Interviewer: What surface does this binder cover?

Designer: A patch of loops and short helices on a DUF4325 domain-containing protein from Mesorhizobium sp. B2-3-4. The 94-residue minibinder meets it mainly with its second and third helices. All structures and binding effects here are inferred by computation, not observed.

Interviewer: The target sequence is: MQEKTMIQFAEFTRFPGAGLREQGGYSGQQFREDILTPALRTAKETGSLVVVNLDGTMGLSTAFSREAFGGLVSRDGFTSAELKALLVIEGEDPSSSVFIKEAWEYIASAKPAAVH

The starting binder, our first incumbent, is: MEEEKELREEVREEREETILIIEEILKILEEGFGDIDKISPNQLEGFKGVERYLIVLLEKIKKDPNLNLEKQLKRLKKIKKDLIEIKEEILENN

Modelled complex:
Amino acid sequence: MQEKTMIQFAEFTRFPGAGLREQGGYSGQQFREDILTPALRTAKETGSLVVVNLDGTMGLSTAFSREAFGGLVSRDGFTSAELKALLVIEGEDPSSSVFIKEAWEYIASAKPAAVH
Amino acid sequence: MEEEKELREEVREEREETILIIEEILKILEEGFGDIDKISPNQLEGFKGVERYLIVLLEKIKKDPNLNLEKQLKRLKKIKKDLIEIKEEILENN
Repeated sequence: MQEKTMIQFAEFTRFPGAGLREQGGYSGQQFREDILTPALRTAKETGSLVVVNLDGTMGLSTAFSREAFGGLVSRDGFTSAELKALLVIEGEDPSSSVFIKEAWEYIASAKPAAVH
Repeated sequence: MEEEKELREEVREEREETILIIEEILKILEEGFGDIDKISPNQLEGFKGVERYLIVLLEKIKKDPNLNLEKQLKRLKKIKKDLIEIKEEILENN
């Protein structure tokens, strides 16, 4: 049985803010750095999944989503291929499919971090 | 037949109420936060997220007249109440 780390986005915040930490609390950068990336690194080591459930949140701005999800590639060194194996984004709200699609579009279009 | 007809009427009424409350919330966002100096940049980004959610939800509702919206209607009532309280707090501090 493959283990899963369940992230209920609404437990982080029901009212997400801007993209960058310097712009204020509950930012996409904060979510990525404090919750999402640590969970994904553990999942990569253990062969498990990270599941982000969007239900209960008020909605994500484009700036938030770009930093939270695009930043996985552009800042934190994941590849799109790795994330497809490690990350599931889900929600039952009728609007969720749009936000899920956008998150994956930001991941797919992000330029890899310059690690060297 | 009678049960089917009653269910469709309940779905229609729920849909109509949901659309109405979405439009009310969008109007509150457009009108109620016109004083940018009293809203932090971070709060403004949050309100943009709510606006995006509502626009996307409205599009989904228009495309599928049979969506079950019971959970969404409950959430929207809470969102409206919260936004009215925030607006009242902003006005009170003037």

Does predicted binding rise after N42L/V50I?

Designer: No, it falls. On helix 2, Asn42 hydrogen-bonds to the backbone of target Ala18 and Gly25. Leucine has no polar group to do that and only grazes the loop. Ile50 keeps valine's contacts with target Phe15 and Met58, so the lost bonds are the likelier cause.

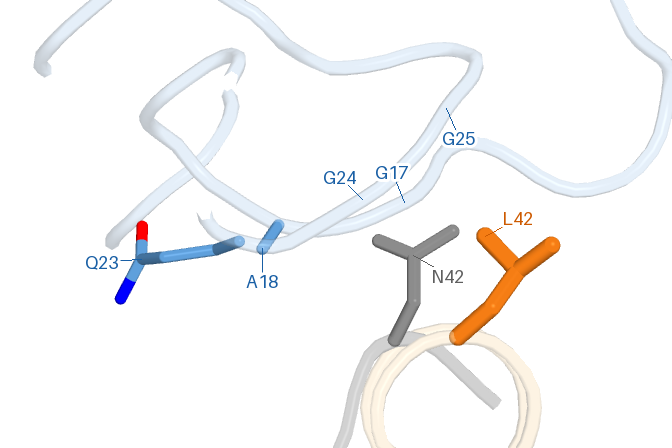
N42L beside target Ala18 and Gly25, with the old side chain gray, the new one orange and target residues blue. Here and below, any dashes link polar atoms that lie close in one sampled model; only those that persist from model to model count as bonds in the text.

Interviewer: Is the R52N/R75S design predicted to bind more strongly?

Designer: No, far more weakly, with no reliable pose. Arg52 on helix 2 forms a salt bridge with target Glu102 and bonds to the Leu60 backbone. Arg75 on helix 3 pairs with target Asp93. Both replacements are short and uncharged, so neither can form a salt bridge.

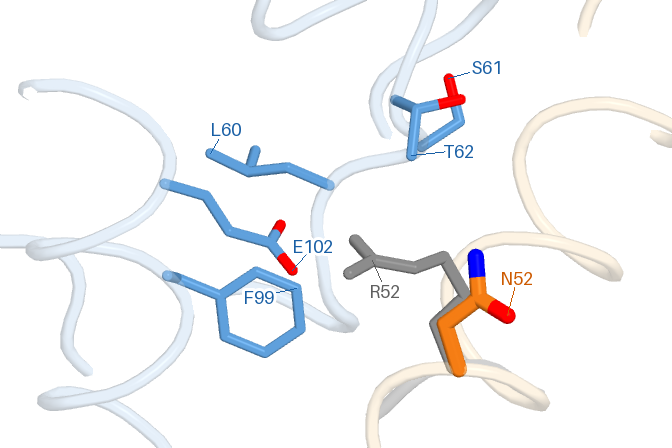
R52N laid onto the earlier pose, near target Leu60, Phe99 and Glu102.

Interviewer: Does K60E/I79V still hold onto the target in the model?

Designer: Yes, about as well, and the incumbent stays. Glu60 gives up lysine's hydrogen bond to target Ser97 but still lies against Pro94, and Val79 still touches target Met58. Arg75 also loses its bond to the target's Thr57 backbone. Those bonds seem dispensable.

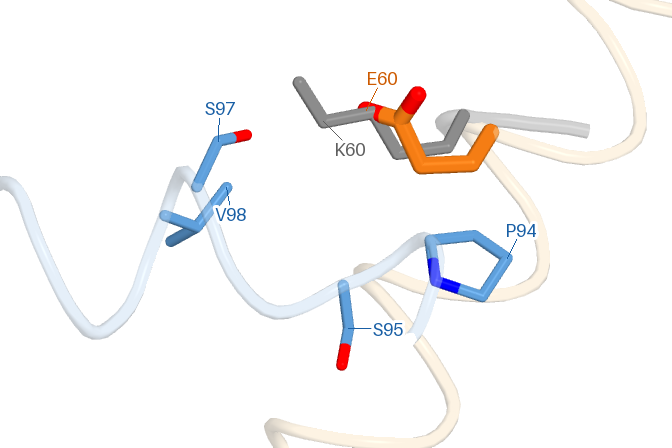
K60E beside target Pro94 and Ser97.

Interviewer: Does computed binding rise after N42V/E45Q?

Designer: No, it drops. Val42 rests against target Gly25 and Tyr26 but cannot make asparagine's backbone bonds. A helical turn away, Gln45 stays near target Ala18 but loses glutamate's hydrogen bond to Ser61. Either loss could matter.

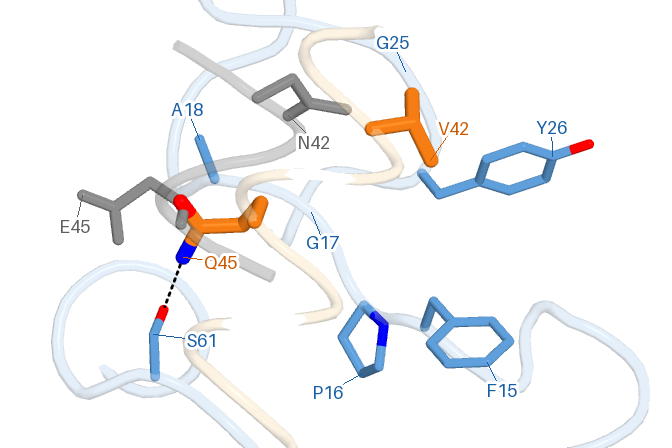
N42V/E45Q near target Ala18, Gly25, Tyr26 and Ser61.

Interviewer: Is R52P/R75I expected to bind more strongly?

Designer: No, much more weakly, and its placement is uncertain. Both salt bridges are again removed, and proline may also distort helix 2. Because the arginines change together, their contributions cannot be separated.

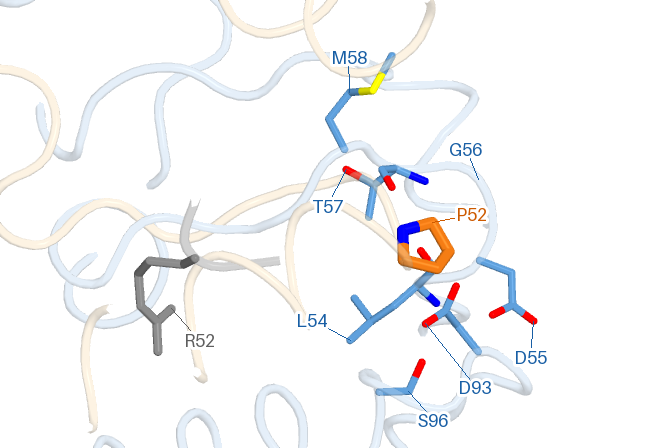
R52P laid onto the earlier pose, with target Gly56, Met58 and Asp93.

Interviewer: Is E45P/L67Y predicted to keep its hold?

Designer: No, it holds far less well, without a dependable pose. Proline cannot replace Glu45's bond to target Ser61 and suits helices poorly. Leu67, in a binder loop, touches target Pro94, where tyrosine may be too bulky.

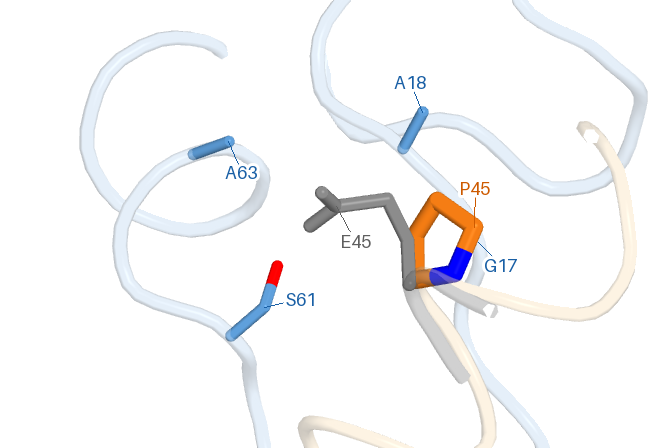
E45P near target Ala18 and Ser61.

Interviewer: Does modelled binding rise after N42K/Y53F/I79F?

Designer: No, it falls, and the pose is unresolved. Tyr53 sits centrally among target Met58, Ser95 and Phe99, hydrogen-bonding to Asp93. Phenylalanine keeps the ring but lacks the hydroxyl. This design also removes Asn42 and adds bulk beside target Met58, so the blame cannot be assigned.

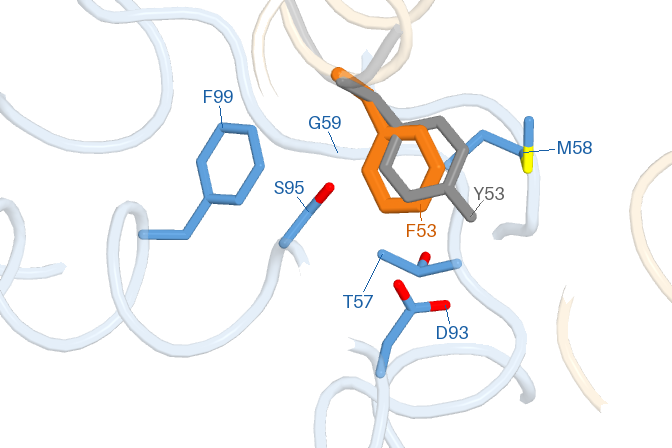
Y53F among target Met58, Asp93, Ser95 and Phe99.

Interviewer: Is G49N/Y53F predicted to bind more strongly?

Designer: No, far more weakly, with no trustworthy pose. Besides the missing hydroxyl, a side chain now appears where binder Gly49 skims the target loop from Met58 to Ser61. There may be no room for one.

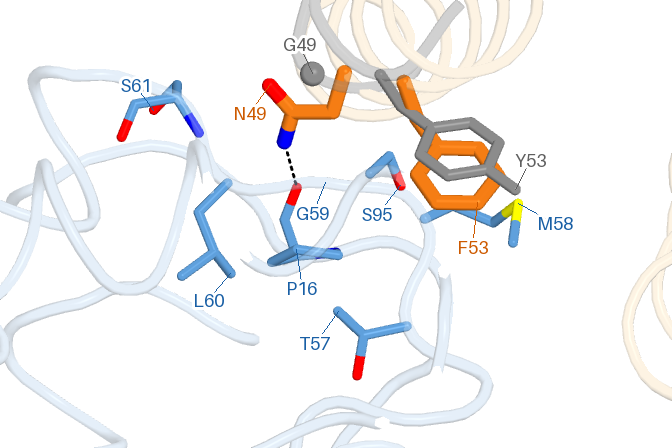
G49N/Y53F by the target loop from Thr57 to Ser61.

Interviewer: Does E45K/V50R hold on as well in the prediction?

Designer: No, less well, and it finds no clear pose. Lys45 reverses the charge facing target Ser61, while Arg50 brings a charge to the greasy patch of target Phe15 and Met58. Both look like poor matches.

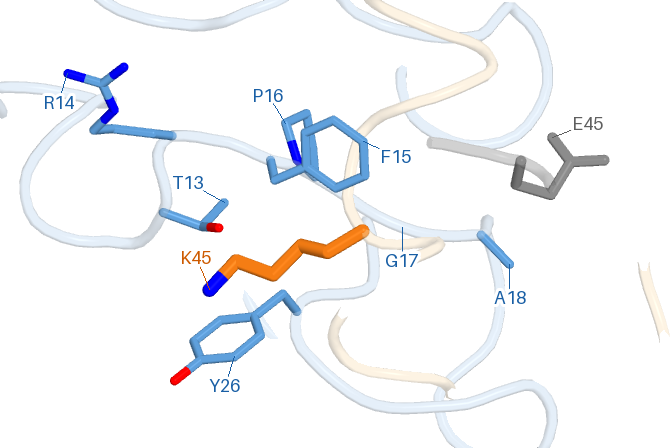
E45K laid onto the earlier pose, near target Gly17 and Ala18.

Interviewer: Does predicted binding rise after K48E/V56A?

Designer: Yes, it rises, and this becomes the incumbent. Lys48 on helix 2 has no lasting contact, whereas Glu48 lies against target Ser61 and hydrogen-bonds to both the backbone and side chain of Thr62. A carboxylate suits such donors. The smaller Ala56 still touches target Ser95 and Val98. The new bonds plausibly explain the gain, though neither substitution is tested alone.

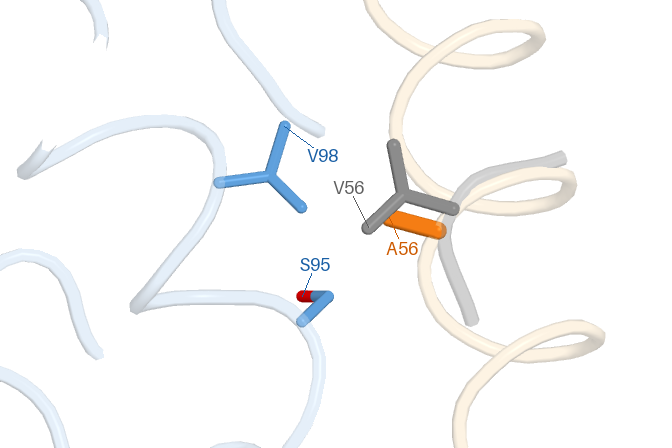
V56A against target Ser95 and Val98.

Interviewer: Is Q72S/E88D expected to bind more strongly?

Designer: No, it appears comparable, so the incumbent stands. Gln72 on helix 3 bonds to target Asp93 and touches Pro94, both of which serine scarcely reaches. Position 88 stays out of contact. The glutamine's bond apparently adds little.

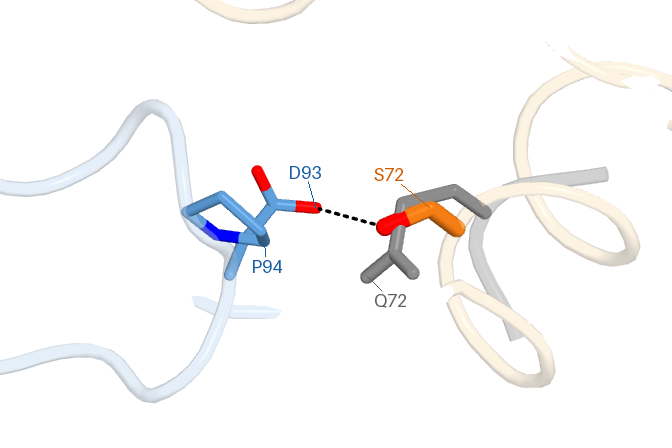
Q72S beside target Asp93 and Pro94.

Interviewer: Does E48P/V50F keep its hold in the model?

Designer: No, it holds less well. Pro48 forfeits the bonds to target Thr62. Phe50 reaches target Phe15 and forms a backbone bond with Met58, but Asn42 loses its bonds to the target backbone. The added packing does not seem to repay these losses.

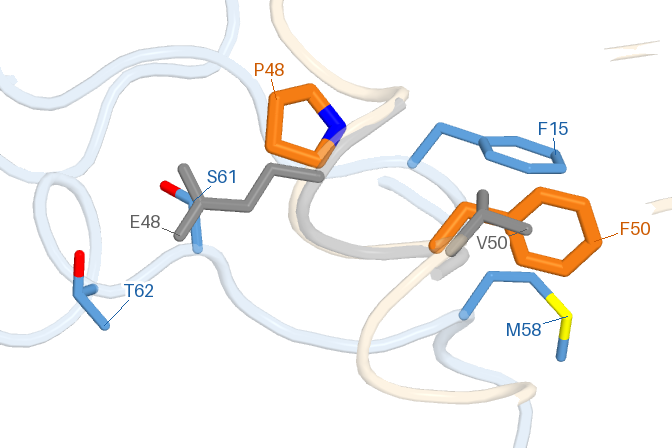
E48P/V50F with target Phe15, Met58, Ser61 and Thr62.

Interviewer: Does computed binding rise after M1H/G46M/F47P?

Designer: No, it falls steeply. Met46 gains contact with target Phe15, and positions 1 and 47 make no steady contact before or after. Yet binder Asn42, Glu48 and Gln72 all lose hydrogen bonds to the target, perhaps because Pro47 distorts helix 2.

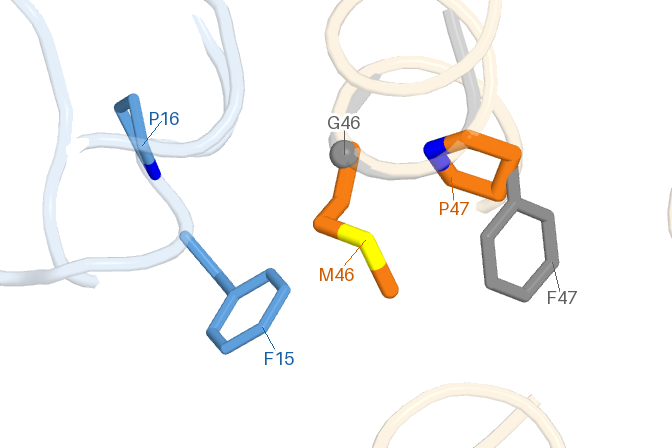
G46M/F47P near target Phe15 and Pro16.

Interviewer: Is E45R/V50L predicted to bind more strongly?

Designer: No, more weakly. Arg45 still touches target Ala18 but loses Ser61, and Glu48 loses its bond to the target's Thr62 backbone. Leu50 keeps to target Met58 and adds a backbone bond there. Every design replacing Glu45 has fared worse, though always with another substitution.

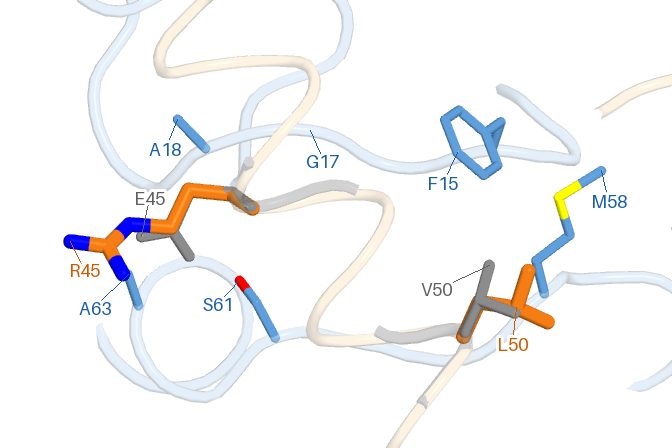
E45R/V50L near target Ala18, Met58 and Ser61.

Interviewer: Is E48L/R75H expected to hold on as well?

Designer: No, far less well, with no convincing pose. Leucine cannot hydrogen-bond to target Thr62, and histidine, shorter than arginine and mostly neutral, is a poor salt-bridge partner for target Asp93.

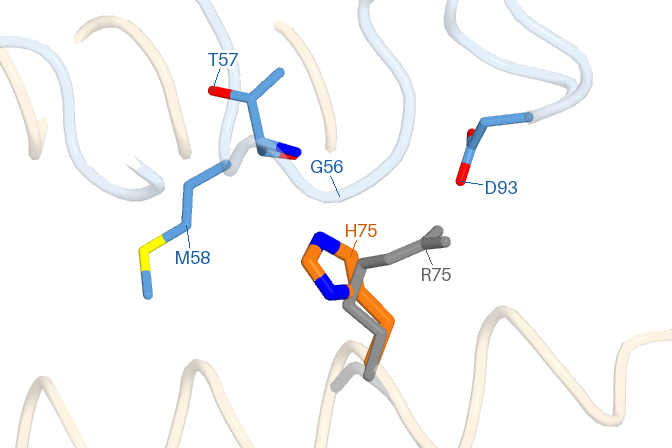
R75H laid onto the earlier pose, near target Gly56 and Asp93.

Interviewer: Does modelled binding rise after L67K/D82W?

Designer: No, it declines. Lys67 still touches target Pro94, and Trp82 on helix 3 reaches target Met58, where aspartate makes no steady contact. The contacts do not explain the decline.

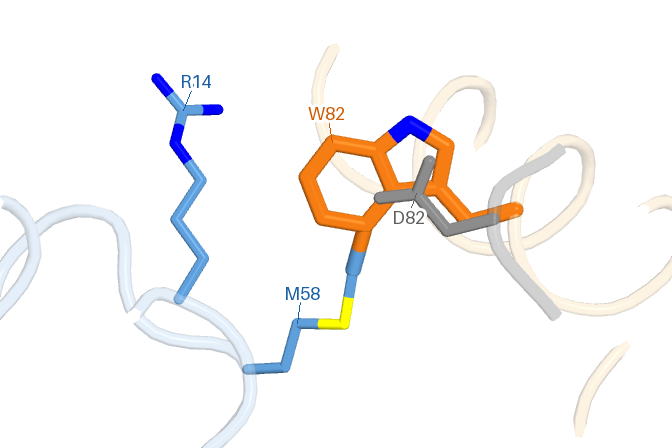
D82W near target Arg14 and Met58.

Interviewer: Is G49Y/V50L predicted to bind more strongly?

Designer: No, much more weakly, and the pose is uncertain. The earlier design with Leu50 keeps a pose, so suspicion falls on Tyr49. Its ring probably crowds the target loop around Gly59, which glycine lets the helix approach closely.

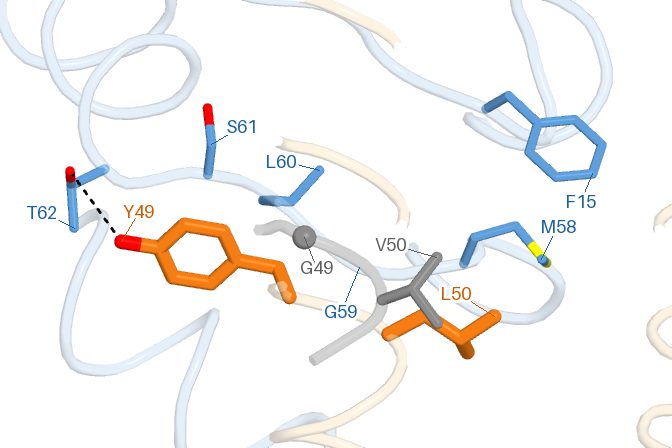
G49Y/V50L beside target Phe15 and the loop from Met58 to Thr62.

Interviewer: Does G34E/G46M/D82E still hold on in the prediction?

Designer: Yes, and even better, making it the incumbent. Glu82, a carbon longer than aspartate, forms a salt bridge with target Arg14. Met46 lies against target Phe15, where glycine offers no side chain. Glu34 on helix 1 makes no steady contact. The credit cannot be divided, but Met46's presence here points further toward Pro47 as the earlier problem.

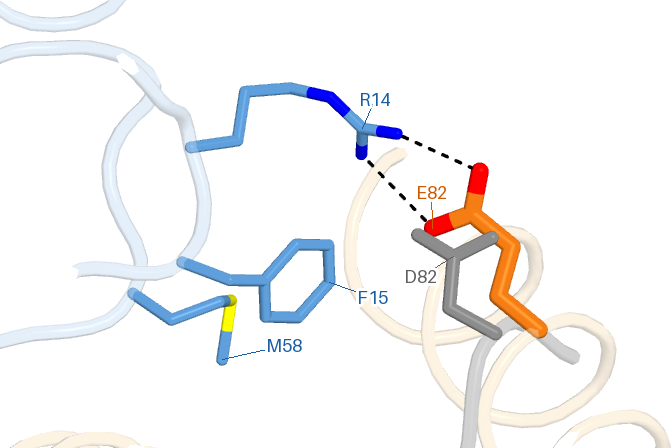
D82E with target Arg14, Phe15 and Met58.

Interviewer: Does predicted binding rise after P41Q/I79T?

Designer: Yes, it rises, and this design takes over. Like isoleucine, Thr79 touches target Phe15 and Met58, and its hydroxyl adds a hydrogen bond to Arg14. Gln41 on helix 2 only brushes target Gln23. Elsewhere, binder Tyr53 and Leu57 gain hydrogen bonds with target Ser95 that involve backbone atoms. The pair may seat the binder better.

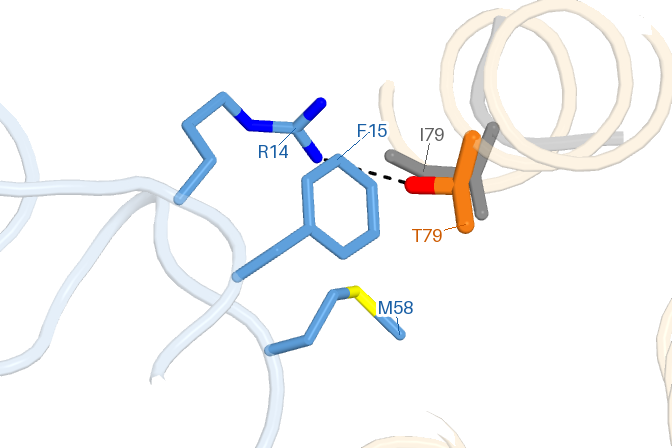
I79T with target Arg14, Phe15 and Met58.

Interviewer: Which design is best overall?

Designer: That one, carrying G34E/P41Q/G46M/K48E/V56A/I79T/D82E. It is predicted to bind far better than the start, with a confidently modelled interface.

Its sequence is: MEEEKELREEVREEREETILIIEEILKILEEGFEDIDKISQNQLEMFEGVERYLIALLEKIKKDPNLNLEKQLKRLKKTKKELIEIKEEILENN

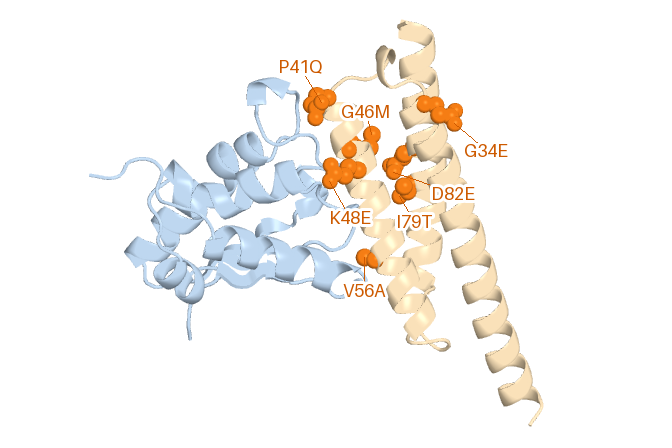
The final complex, target pale blue and binder pale orange, with side chains that differ from the start as orange spheres.

Interviewer: What does this target want from a binder?

Designer: The predictions favor a hydrophobic center ringed by polar partners, though every design changes several positions together, so single roles are inferred. In the center, binder Met46 and Val50 cover target Phe15, Val50 also meets Met58, and Tyr53 packs between target Met58 and Phe99 while bonding to Asp93. Gly49 lets helix 2 lie close enough for a backbone bond with target Gly59.

Around that, they favor arginines at 52 and 75 for target Glu102 and Asp93, asparagine at 42 for the target backbone at Ala18 and Gly25, and glutamates at 45 and 48 beside target Ser61, although Glu48's bonds to Thr62 are absent from the final model. Thr79 and Glu82 suit target Arg14. Binder positions 60 and 72 appear tolerant, and alanine suffices at 56.

They disfavor new prolines in helix 2, larger residues at 49 or 50, positive charge at 45, and trading away the arginines, Asn42 or the Tyr53 hydroxyl.